Substitutions in a nanobody directed against Rof

An arginine projects from a strand of Rof, a transcriptional antiterminator from a Gammaproteobacteria bacterium, offering both a positive charge and a long side chain to pack against. The site around it comprises neighbouring strands, a helix and a loop, and the binder is a 116-residue nanobody. All structures and binding effects described here come from computation rather than measurement.

Target sequence: MGSEYESIDCSTYSEYELAIIWRQRLRLRWRDEDDLDHLEIVRPMDLETLRGEEFLIAQTASKERLRVRLDHILQAITLPEEAPENHSERHQ

Starting binder sequence: EVKLVESGGGLVQPGGSLRLSCAASGSTNIPNTMGWYRQTPGKQRDLVADISIDGLITYGDSVKGRFTISRDNTKNTVYLQMNSLKPEDTAVYYCYGQLRLLANYWGQGTQVTVSS

This is the structural model for those sequences.
């Protein structure tokens, strides 16, 4: 076992579950096993648990699949939904 | 509930500078991350910059080296110094604050126009 997994808060876990259901785009910053930081816009797809460690499964804009241990996530920012500009003011 | 109030937008000539401010109020909790996105009509909101309560800063690629974000946690206020402004910086700038992943707040936006 590399670094010991530190479980995240239950309410934060539940928010990831909801973000998956709602297909919320996230700007995700995480640190990989080589201590390198990554920053990507992703769509969260699933949560996995393996041997007591929890992982976010997500897809990048280039359609690559990511699997990130939750305690390695440094920052997750929910991106705004696109304003429906084409539906309110500009498309009359 | 958190309320965000932006100020500092306006009209400026290319090469000029503006400073945006955004104050968060209405809650005892300080947003963990605050910053700005910008949007031109018909396009998605793009990250300009944000800063976490611990000082973690992210810049959009198009503004690195020209814009500087800072934060005063005692006033729950974030500042964006915009230098060397270009016509492509013309947009509505929205202040943004996140308390938690699904507890996010947006300002009403302030127009920045860069034109001769």
């Amino acid at each position: 076992m590399g670094s010991e997994y530190e479980s995240i808060d239950c309410s934060t876990y539940s928010e990831y579950e909801l973000a998956i259901i709602w297909r919320q785009r996230l700007r995700l910053r995480w640190r990989d096993e080589d201590d390198l930081d990554h920053l990507e816009i992703v769509r969260p797809m699933d949560l996995e648990t393996l041997r007591g460690e929890e992982f976010l499964i997500a897809q990048t804009a280039s359609k690559e699949r990511l699997r990130v241990r939750l305690d390695h996530i440094l920052q997750a920012i929910t991106l705004p939904e696109e304003a429906p500009e084409n539906h309110s003011e500009r498309h009359q | 509930e958190v309320k965000l109030v932006e100020s500092g937008g306006g009209l400026v000539q290319p090469g000029g500078s503006l400073r945006l401010s955004c104050a968060a109020s209405g809650s005892t909790n300080i947003p963990n991350t605050m910053g700005w996105y910008r949007q031109t009509p018909g396009k998605q909101r793009d990250l300009v910059a944000d800063i976490s309560i611990d000082g973690l800063i992210t810049y959009g690629d198009s503004v690195k080296g020209r814009f500087t974000i800072s934060r005063d946690n005692t006033k729950n206020t974030v500042y964006l110094q915009m230098n060397s402004l270009k016509p492509e910086d013309t947009a509505v700038y929205y202040c943004y604050g996140q308390l938690r992943l699904l507890a996010n707040y947006w300002g009403q936006g302030t127009q920045v126009t860069v034109s001769s």

Numbering is sequential along each chain and follows no antibody scheme. In the starting model, the binder's CDR2 loop faces target Arg27 and Arg29, while CDR3 spans the target's helical Glu15 and Tyr16 and its strand from Ala76 to Thr78. Each variant is made from, and compared with, the best design so far, called the parent.

1. Aspartate 50 to serine in CDR2 is worth a look, because it is predicted to impair binding. Binder Asp50 forms a salt bridge with target Arg27, whereas the neutral serine hydrogen bonds to target Gln75. Binder Thr33 and Gln98 also lose their packing against target Ile77. The new bond apparently does not repay these losses, and the starting design remains the parent.

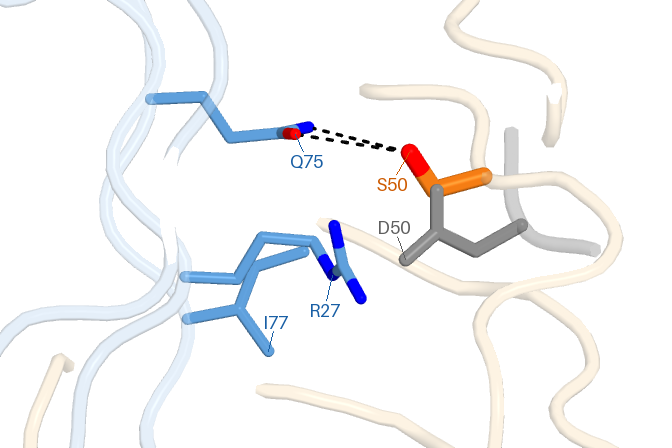
Aspartate 50 to serine is shown with the old side chain gray, the new one orange, and target Arg27, Gln75 and Ile77 blue. In every panel, a dashed line is a polar contact in that particular model; a bond that most other predictions lack is treated as absent in the text.

2. The variant with tyrosine 96 to arginine, arginine 100 to lysine and leucine 101 to proline looks, in the prediction, like a far worse binder than the parent. The original CDR3 residues contact target Glu15, Tyr16 and Ala76 to Thr78, but the variant cannot be placed reliably. Proline lacks an amide hydrogen and could disrupt the backbone hydrogen bond to target Thr78, although its effect is not isolated.

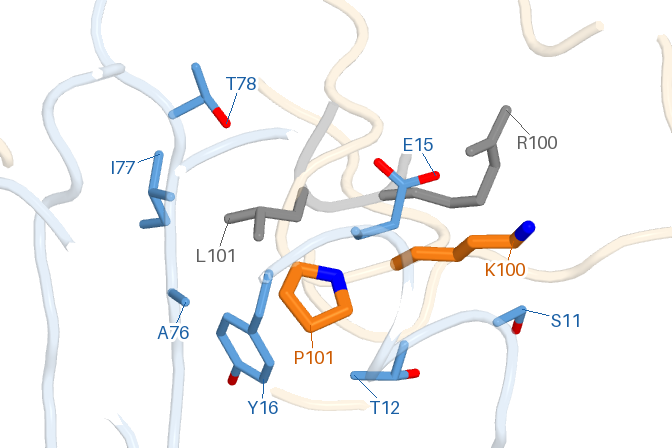
Leucine 101 to proline and arginine 100 to lysine are shown with target Glu15, Tyr16, Ala76 and Thr78.

3. Carrying leucine 101 to isoleucine and asparagine 104 to valine in CDR3, the binder forms a stronger predicted interaction than the parent does. Binder Ile101 keeps the leucine's contacts and adds a backbone hydrogen bond to target Glu15. Valine rests against target Thr78, which asparagine only grazes. The two branched side chains may fit well enough to offset the lost salt bridge between binder Arg100 and target Glu15. Both are carried forward.

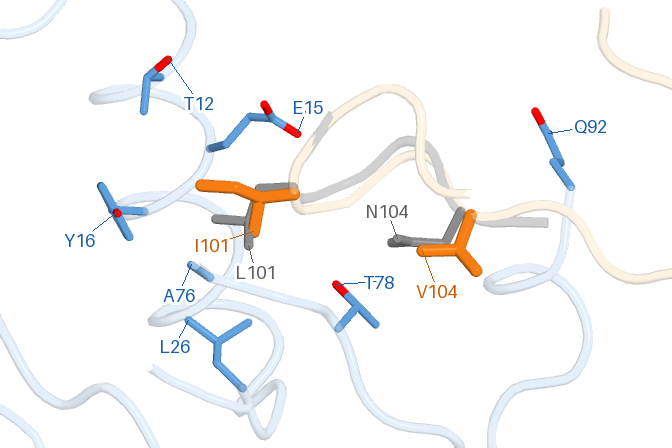
Leucine 101 to isoleucine and asparagine 104 to valine are shown with target Glu15, Tyr16, Ala76 and Thr78.

4. Following aspartate 50 to valine, glutamine 98 to methionine and alanine 103 to lysine, the complex shows severely impaired computed binding. In the parent, the aspartate pairs with target Arg27, the glutamine hydrogen bonds to the backbone of target Ala76, and the alanine skims target Glu15. Removing polar anchors is a plausible cause, but the variant yields no dependable structure to confirm it.

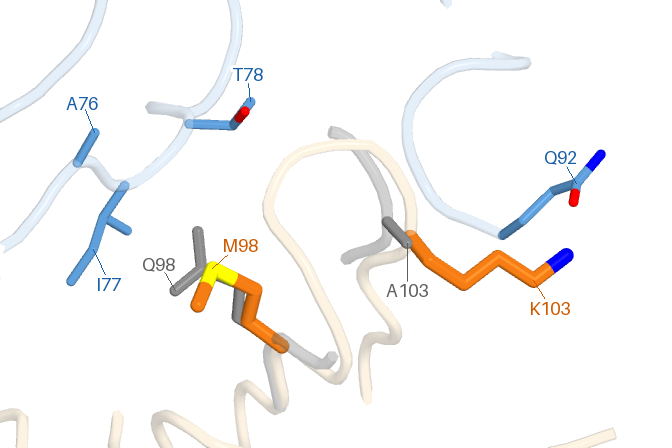
Glutamine 98 to methionine and alanine 103 to lysine are overlaid on the parent's pose beside target Ala76, Ile77 and Thr78.

5. With the parent as the baseline, glutamine 98 to tyrosine in CDR3 sharply lowers predicted affinity. The glutamine bonds to the backbone of target Ala76 and lies against target Ile77, while the variant's placement is too uncertain to assign contacts. A rigid ring may be hard to accommodate among this parent's other side chains.

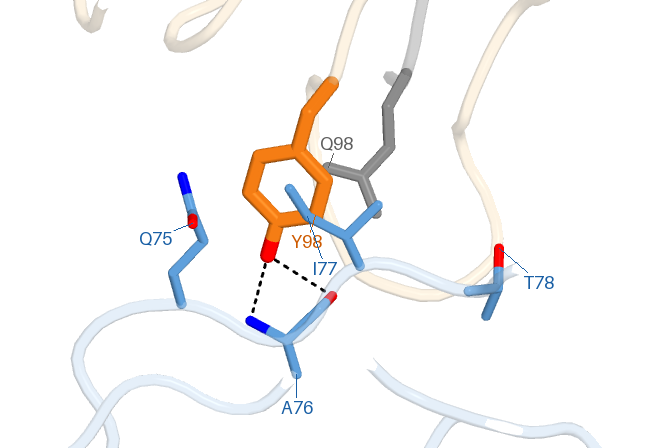
Glutamine 98 to tyrosine is shown with target Gln75 to Thr78.

6. The predicted affinity of the aspartate 50 to tyrosine variant sinks below the parent's. The ring packs against target Arg27, Gln75 and Ile77, and binder Arg100 regains its salt bridge to target Glu15, but the charge pair with target Arg27 is gone. Since a small and a large neutral residue both fall short, negative charge probably matters here. Binder Asp50 stays.

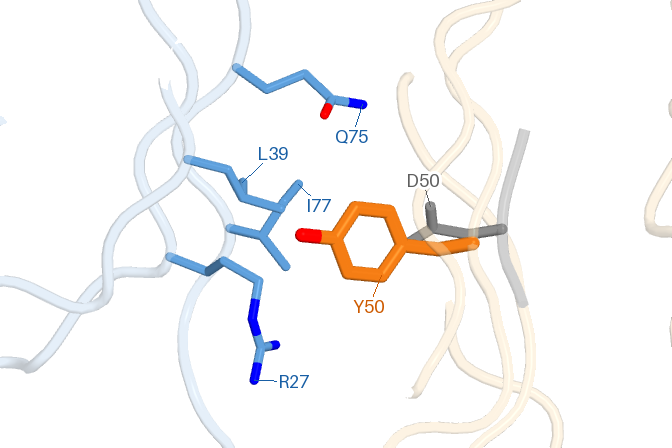
Aspartate 50 to tyrosine is shown with target Arg27, Leu39, Gln75 and Ile77.

7. The combination of leucine 56 to isoleucine, valine 104 to alanine and tyrosine 105 to threonine merits a look, because it leaves predicted binding about the same. The isoleucine in CDR2 keeps contact with target Arg29 but not Gln75, and the alanine no longer reaches target Thr78. Binder position 105 has no stable contact in either form. Either the lost packing is worth little or the effects cancel, and the parent is kept.

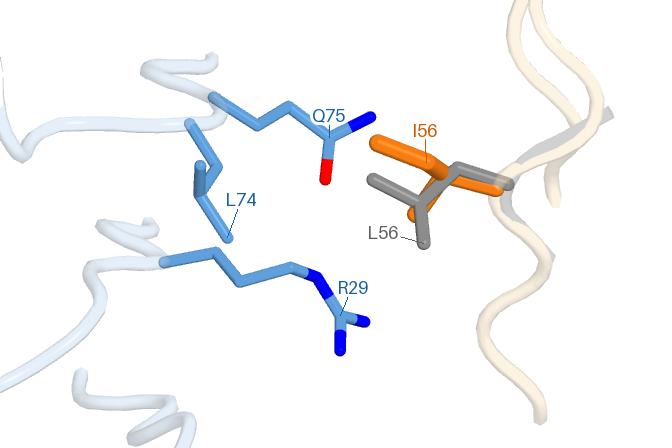
Leucine 56 to isoleucine is shown with target Arg29, Leu74 and Gln75.

8. The variant with isoleucine 57 to threonine and threonine 58 to asparagine is modelled as a worse binder than the parent. In CDR2, binder Thr57 turns a marginal contact with target Arg29 into a backbone hydrogen bond. Binder Asn58 keeps the threonine's bond to that arginine, adds one to target Gln75 and touches target Leu39. These gains do not explain the decline, though the cost of stripping water from polar groups may contribute.

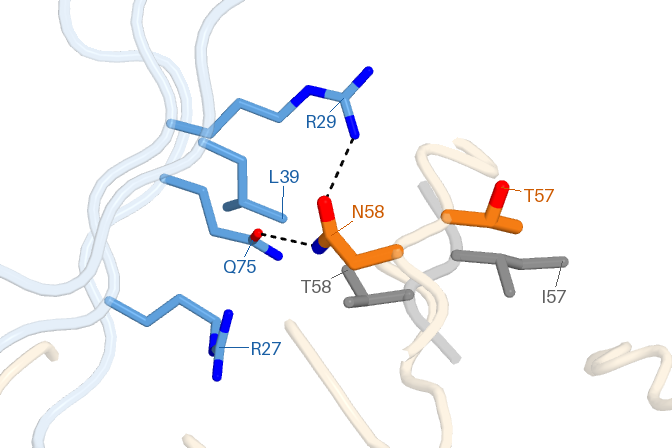
Isoleucine 57 to threonine and threonine 58 to asparagine are shown with target Arg27, Arg29, Leu39 and Gln75.

9. Carrying tyrosine 96 to leucine at the base of CDR3, the binder is expected to hold the target more strongly than the parent does. The tyrosine only brushes target Arg27 and Ile77, and the leucine only brushes the latter. New hydrogen bonds appear elsewhere, joining binder Gln44, Asp50 and the Ile57 backbone to target Arg25, Gln75 and Arg29, respectively. The smaller residue may act indirectly, letting the surfaces settle together. This variant becomes the parent.

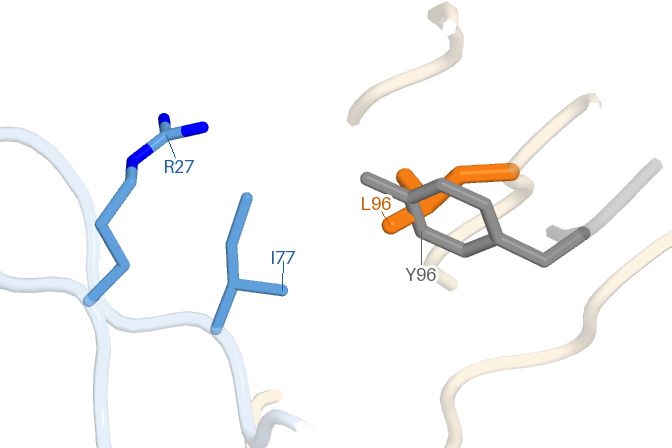
Tyrosine 96 to leucine is shown with target Arg27 and Ile77.

10. Following glutamine 98 to tyrosine in this new parent, the complex shows impaired predicted binding. The ring retains packing against target Ile77, but the hydrogen bond moves from the backbone of target Ala76 to that of Thr78. In the binder framework, Tyr37 and Gln44 lose their bonds to target Arg27 and Arg25. The penalty is milder than in variant 5, perhaps because binder Leu96 leaves more room.

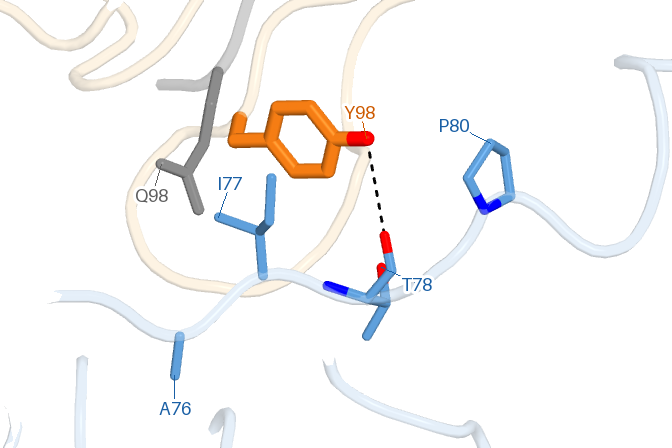
Glutamine 98 to tyrosine is shown with target Ala76, Ile77, Thr78 and Pro80.

11. Relative to the parent, threonine 28 to proline with valine 104 to tyrosine greatly lowers computed affinity. Binder position 28, in CDR1, makes no lasting contact before or after. The valine sits against target Ile77 and Thr78, whereas the tyrosine merely skims target His87 as the binder shifts position. Lost strand packing is the likelier cause, although this pair cannot separate the two substitutions.

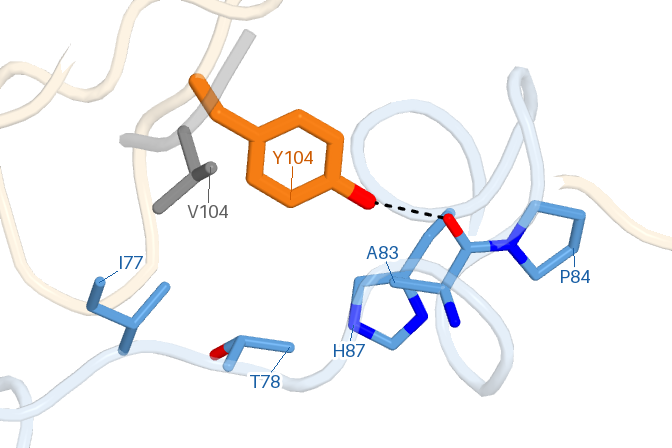
Valine 104 to tyrosine is shown with target Ile77, Thr78, Pro84 and His87.

12. With valine 104 to tyrosine alone, predicted affinity sinks far below the parent's. The binder again shifts, and the ring trades target Ile77 and Thr78 for packing and a hydrogen bond at target His87. Binder Tyr37 and Gln44 lose their bonds to target Arg27 and Arg25. In this parent, the tyrosine is thus enough to produce a large loss without the proline.

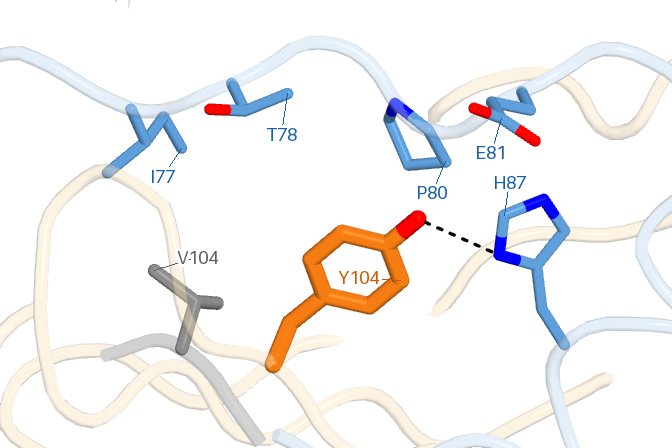
Valine 104 to tyrosine is shown with target Ile77, Thr78, Pro80, Glu81 and His87.

13. Asparagine 29 to threonine with valine 104 to lysine deserves a look, because the pair is predicted to impair binding severely. Binder Asn29 in CDR1 has no stable target contact, while the valine covers target Ile77 and Thr78. No reliable complex emerges. A charge may be poorly tolerated on that largely nonpolar patch, but an effect of the CDR1 substitution cannot be excluded.

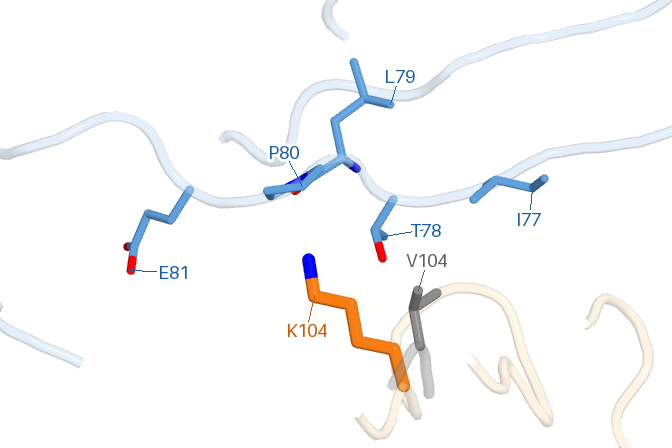
Valine 104 to lysine is shown with target Ile77 to Glu81.

14. The variant with serine 52 to threonine, glutamine 98 to tyrosine and valine 104 to tyrosine looks, by computation, like a better binder than the parent. Binder Thr52 in CDR2 packs against target Gln75, where serine makes no stable contact. The binder shifts, and its Tyr98 lies along target Ile77 and Thr78, bonding to the backbone of Thr78 instead of Ala76. Binder Tyr104 gives up the valine's contact with target Ile77, rests on Thr78 and Pro80, and bonds to the Glu81 backbone. Each tyrosine alone is unfavorable in the same parent, so the substitutions appear to cooperate, though the threonine's share is unknown. All three are carried forward.

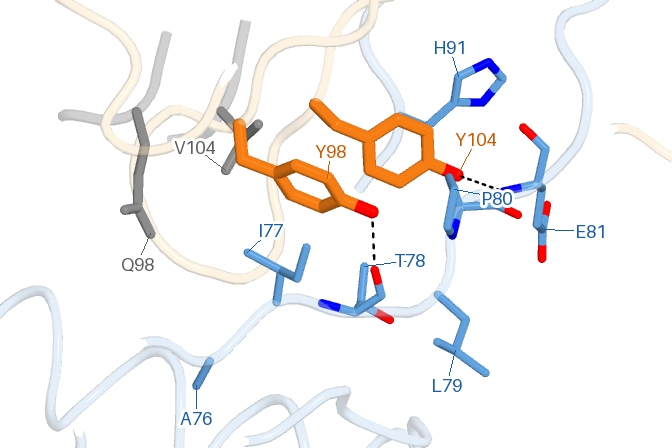
Glutamine 98 to tyrosine and valine 104 to tyrosine are shown with target Ala76 to Glu81.

15. Carrying threonine 33 to lysine, isoleucine 101 to serine and leucine 102 to phenylalanine, the binder forms a far weaker predicted interaction than the parent does. Binder Thr33 in CDR1 bonds to target Gln75, Ile101 bridges the target's helix and strand, and Leu102 lies against target Glu15, Leu18, Ala19 and Trp22. The variant cannot be positioned with confidence. Added charge, lost nonpolar surface or extra bulk could each be responsible.

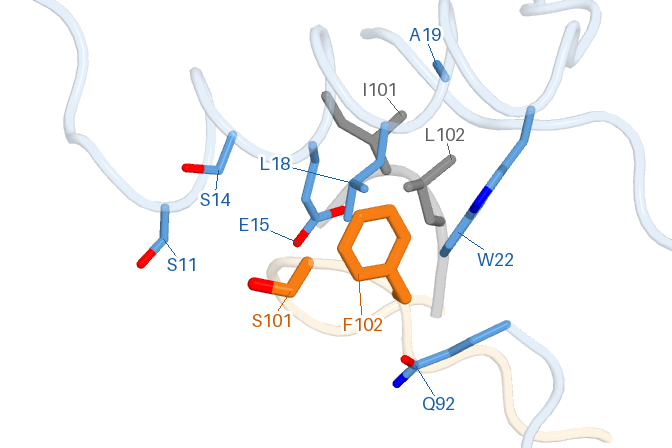
Isoleucine 101 to serine and leucine 102 to phenylalanine are overlaid on the parent's pose beside target Glu15, Leu18, Ala19 and Trp22.

16. Following leucine 96 to isoleucine, tyrosine 104 to asparagine and tyrosine 105 to phenylalanine, the modelled complex shows impaired binding. The binder moves, its position 96 loosens from target Pro80, and its position 105 loses a faint contact with target Glu89. Asparagine keeps none of the tyrosine's contacts with target Thr78, Pro80 and Glu81. A looser hold on the target loop probably explains the decline, with no single substitution isolated.

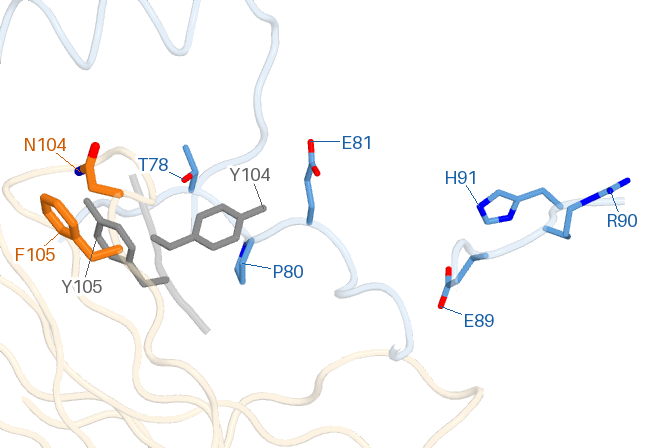
Tyrosine 104 to asparagine and tyrosine 105 to phenylalanine are shown with target Thr78, Pro80, Glu81 and Glu89.

17. With the parent as the reference, leucine 102 to valine keeps predicted affinity near baseline. Valine preserves the backbone hydrogen bond to target Glu15 and the packing along the helix to Trp22, and it also reaches target Thr78. Binder Ile101 meanwhile loses contact with target Ile77. The helix face seems to accept either aliphatic residue, and the parent keeps leucine.

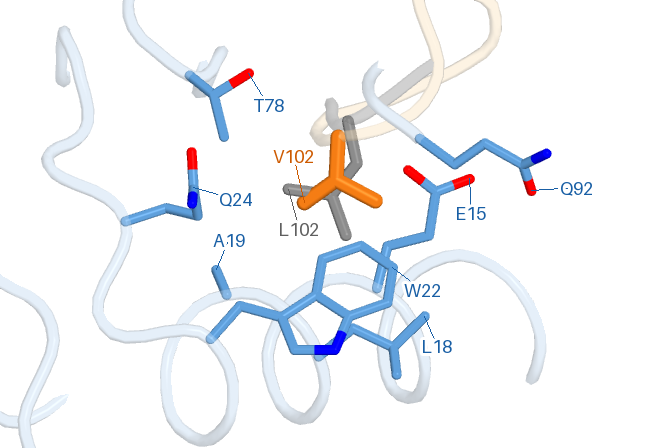
Leucine 102 to valine is shown with target Glu15, Leu18, Ala19, Trp22 and Thr78.

18. With leucine 56 to phenylalanine and arginine 100 to lysine, affinity is expected to stay roughly level with the parent's. Phenylalanine covers target Arg29 and Leu74 as leucine does. Lysine still lies against target Glu15 but moves the salt bridge from that residue to target Asp9. Conserved nonpolar character and charge plausibly account for the tie, and neither substitution is retained.

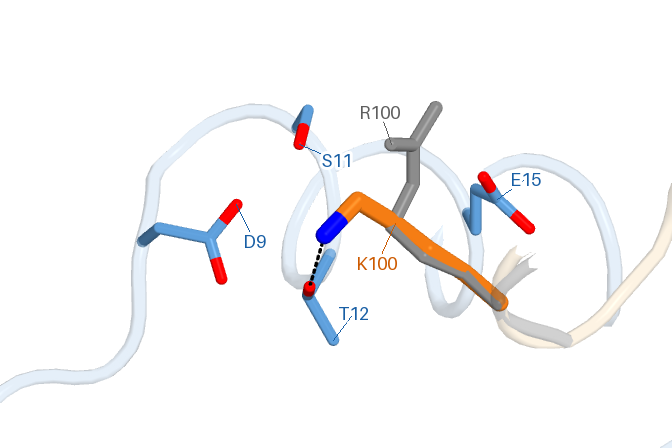
Arginine 100 to lysine is shown with target Asp9, Ser11, Thr12 and Glu15.

19. The set of threonine 33 to valine, tyrosine 98 to aspartate and arginine 100 to glutamine is worth examining, because it greatly impairs predicted binding. No trustworthy arrangement is found, so only chemistry suggests reasons. Valine lacks the hydroxyl to bond with target Gln75, aspartate puts a charge where a ring covers target Ile77, and glutamine cannot form a salt bridge with target Glu15. Any of these may contribute, and the parent stands.

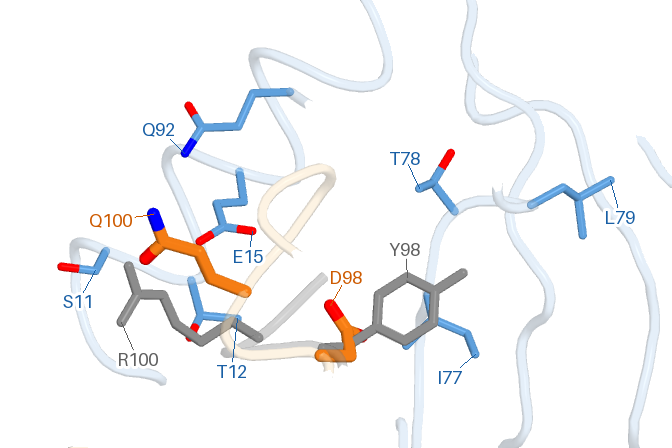
Tyrosine 98 to aspartate and arginine 100 to glutamine are overlaid on the parent's pose beside target Ser11, Glu15, Ile77 and Thr78.

The best design overall is variant 14, which has a confidently modelled interface and is predicted to bind far better than the starting design. It differs from the start by binder Thr52, Leu96, Tyr98, Ile101 and Tyr104.

Final binder sequence: EVKLVESGGGLVQPGGSLRLSCAASGSTNIPNTMGWYRQTPGKQRDLVADITIDGLITYGDSVKGRFTISRDNTKNTVYLQMNSLKPEDTAVYYCLGYLRILAYYWGQGTQVTVSS

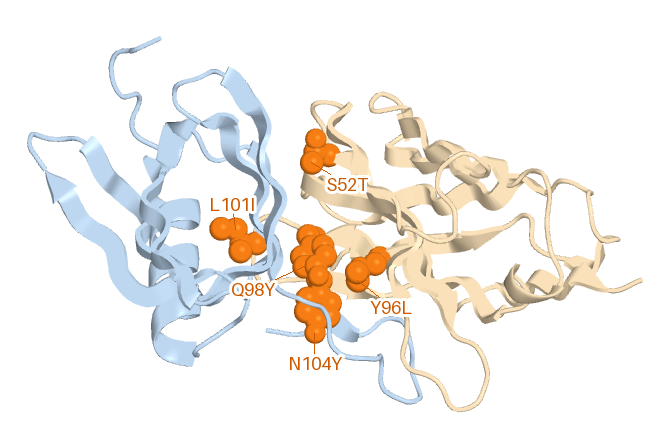
The whole final complex is shown with the target pale blue, the binder pale orange, and the side chains that differ from the start as orange spheres.

Against the target's strands, the predictions favor aspartate at binder position 50 to pair with target Arg27. Around it, binder threonines 33, 52 and 58 meet target Gln75, Arg27 and Arg29. Against the helix, they favor aliphatic side chains at binder positions 101 and 102, with the backbone free to hydrogen bond to target Glu15 and Thr78. There appears to be latitude for leucine or valine at binder position 102, arginine or lysine at 100, and several nonpolar residues at 56.

Along target Ile77 to Glu81, the predictions favor leucine at binder position 96 and tyrosines at 98 and 104, introduced together with Thr52. Binder framework residues Tyr37 and Trp106 complete the cover of target Pro80. The predictions argue against neutralizing binder position 50 or adding either tyrosine alone. With less certainty, because these substitutions come in groups, they also argue against charges at binder positions 33, 96, 98 and 104, and against proline or serine at 101.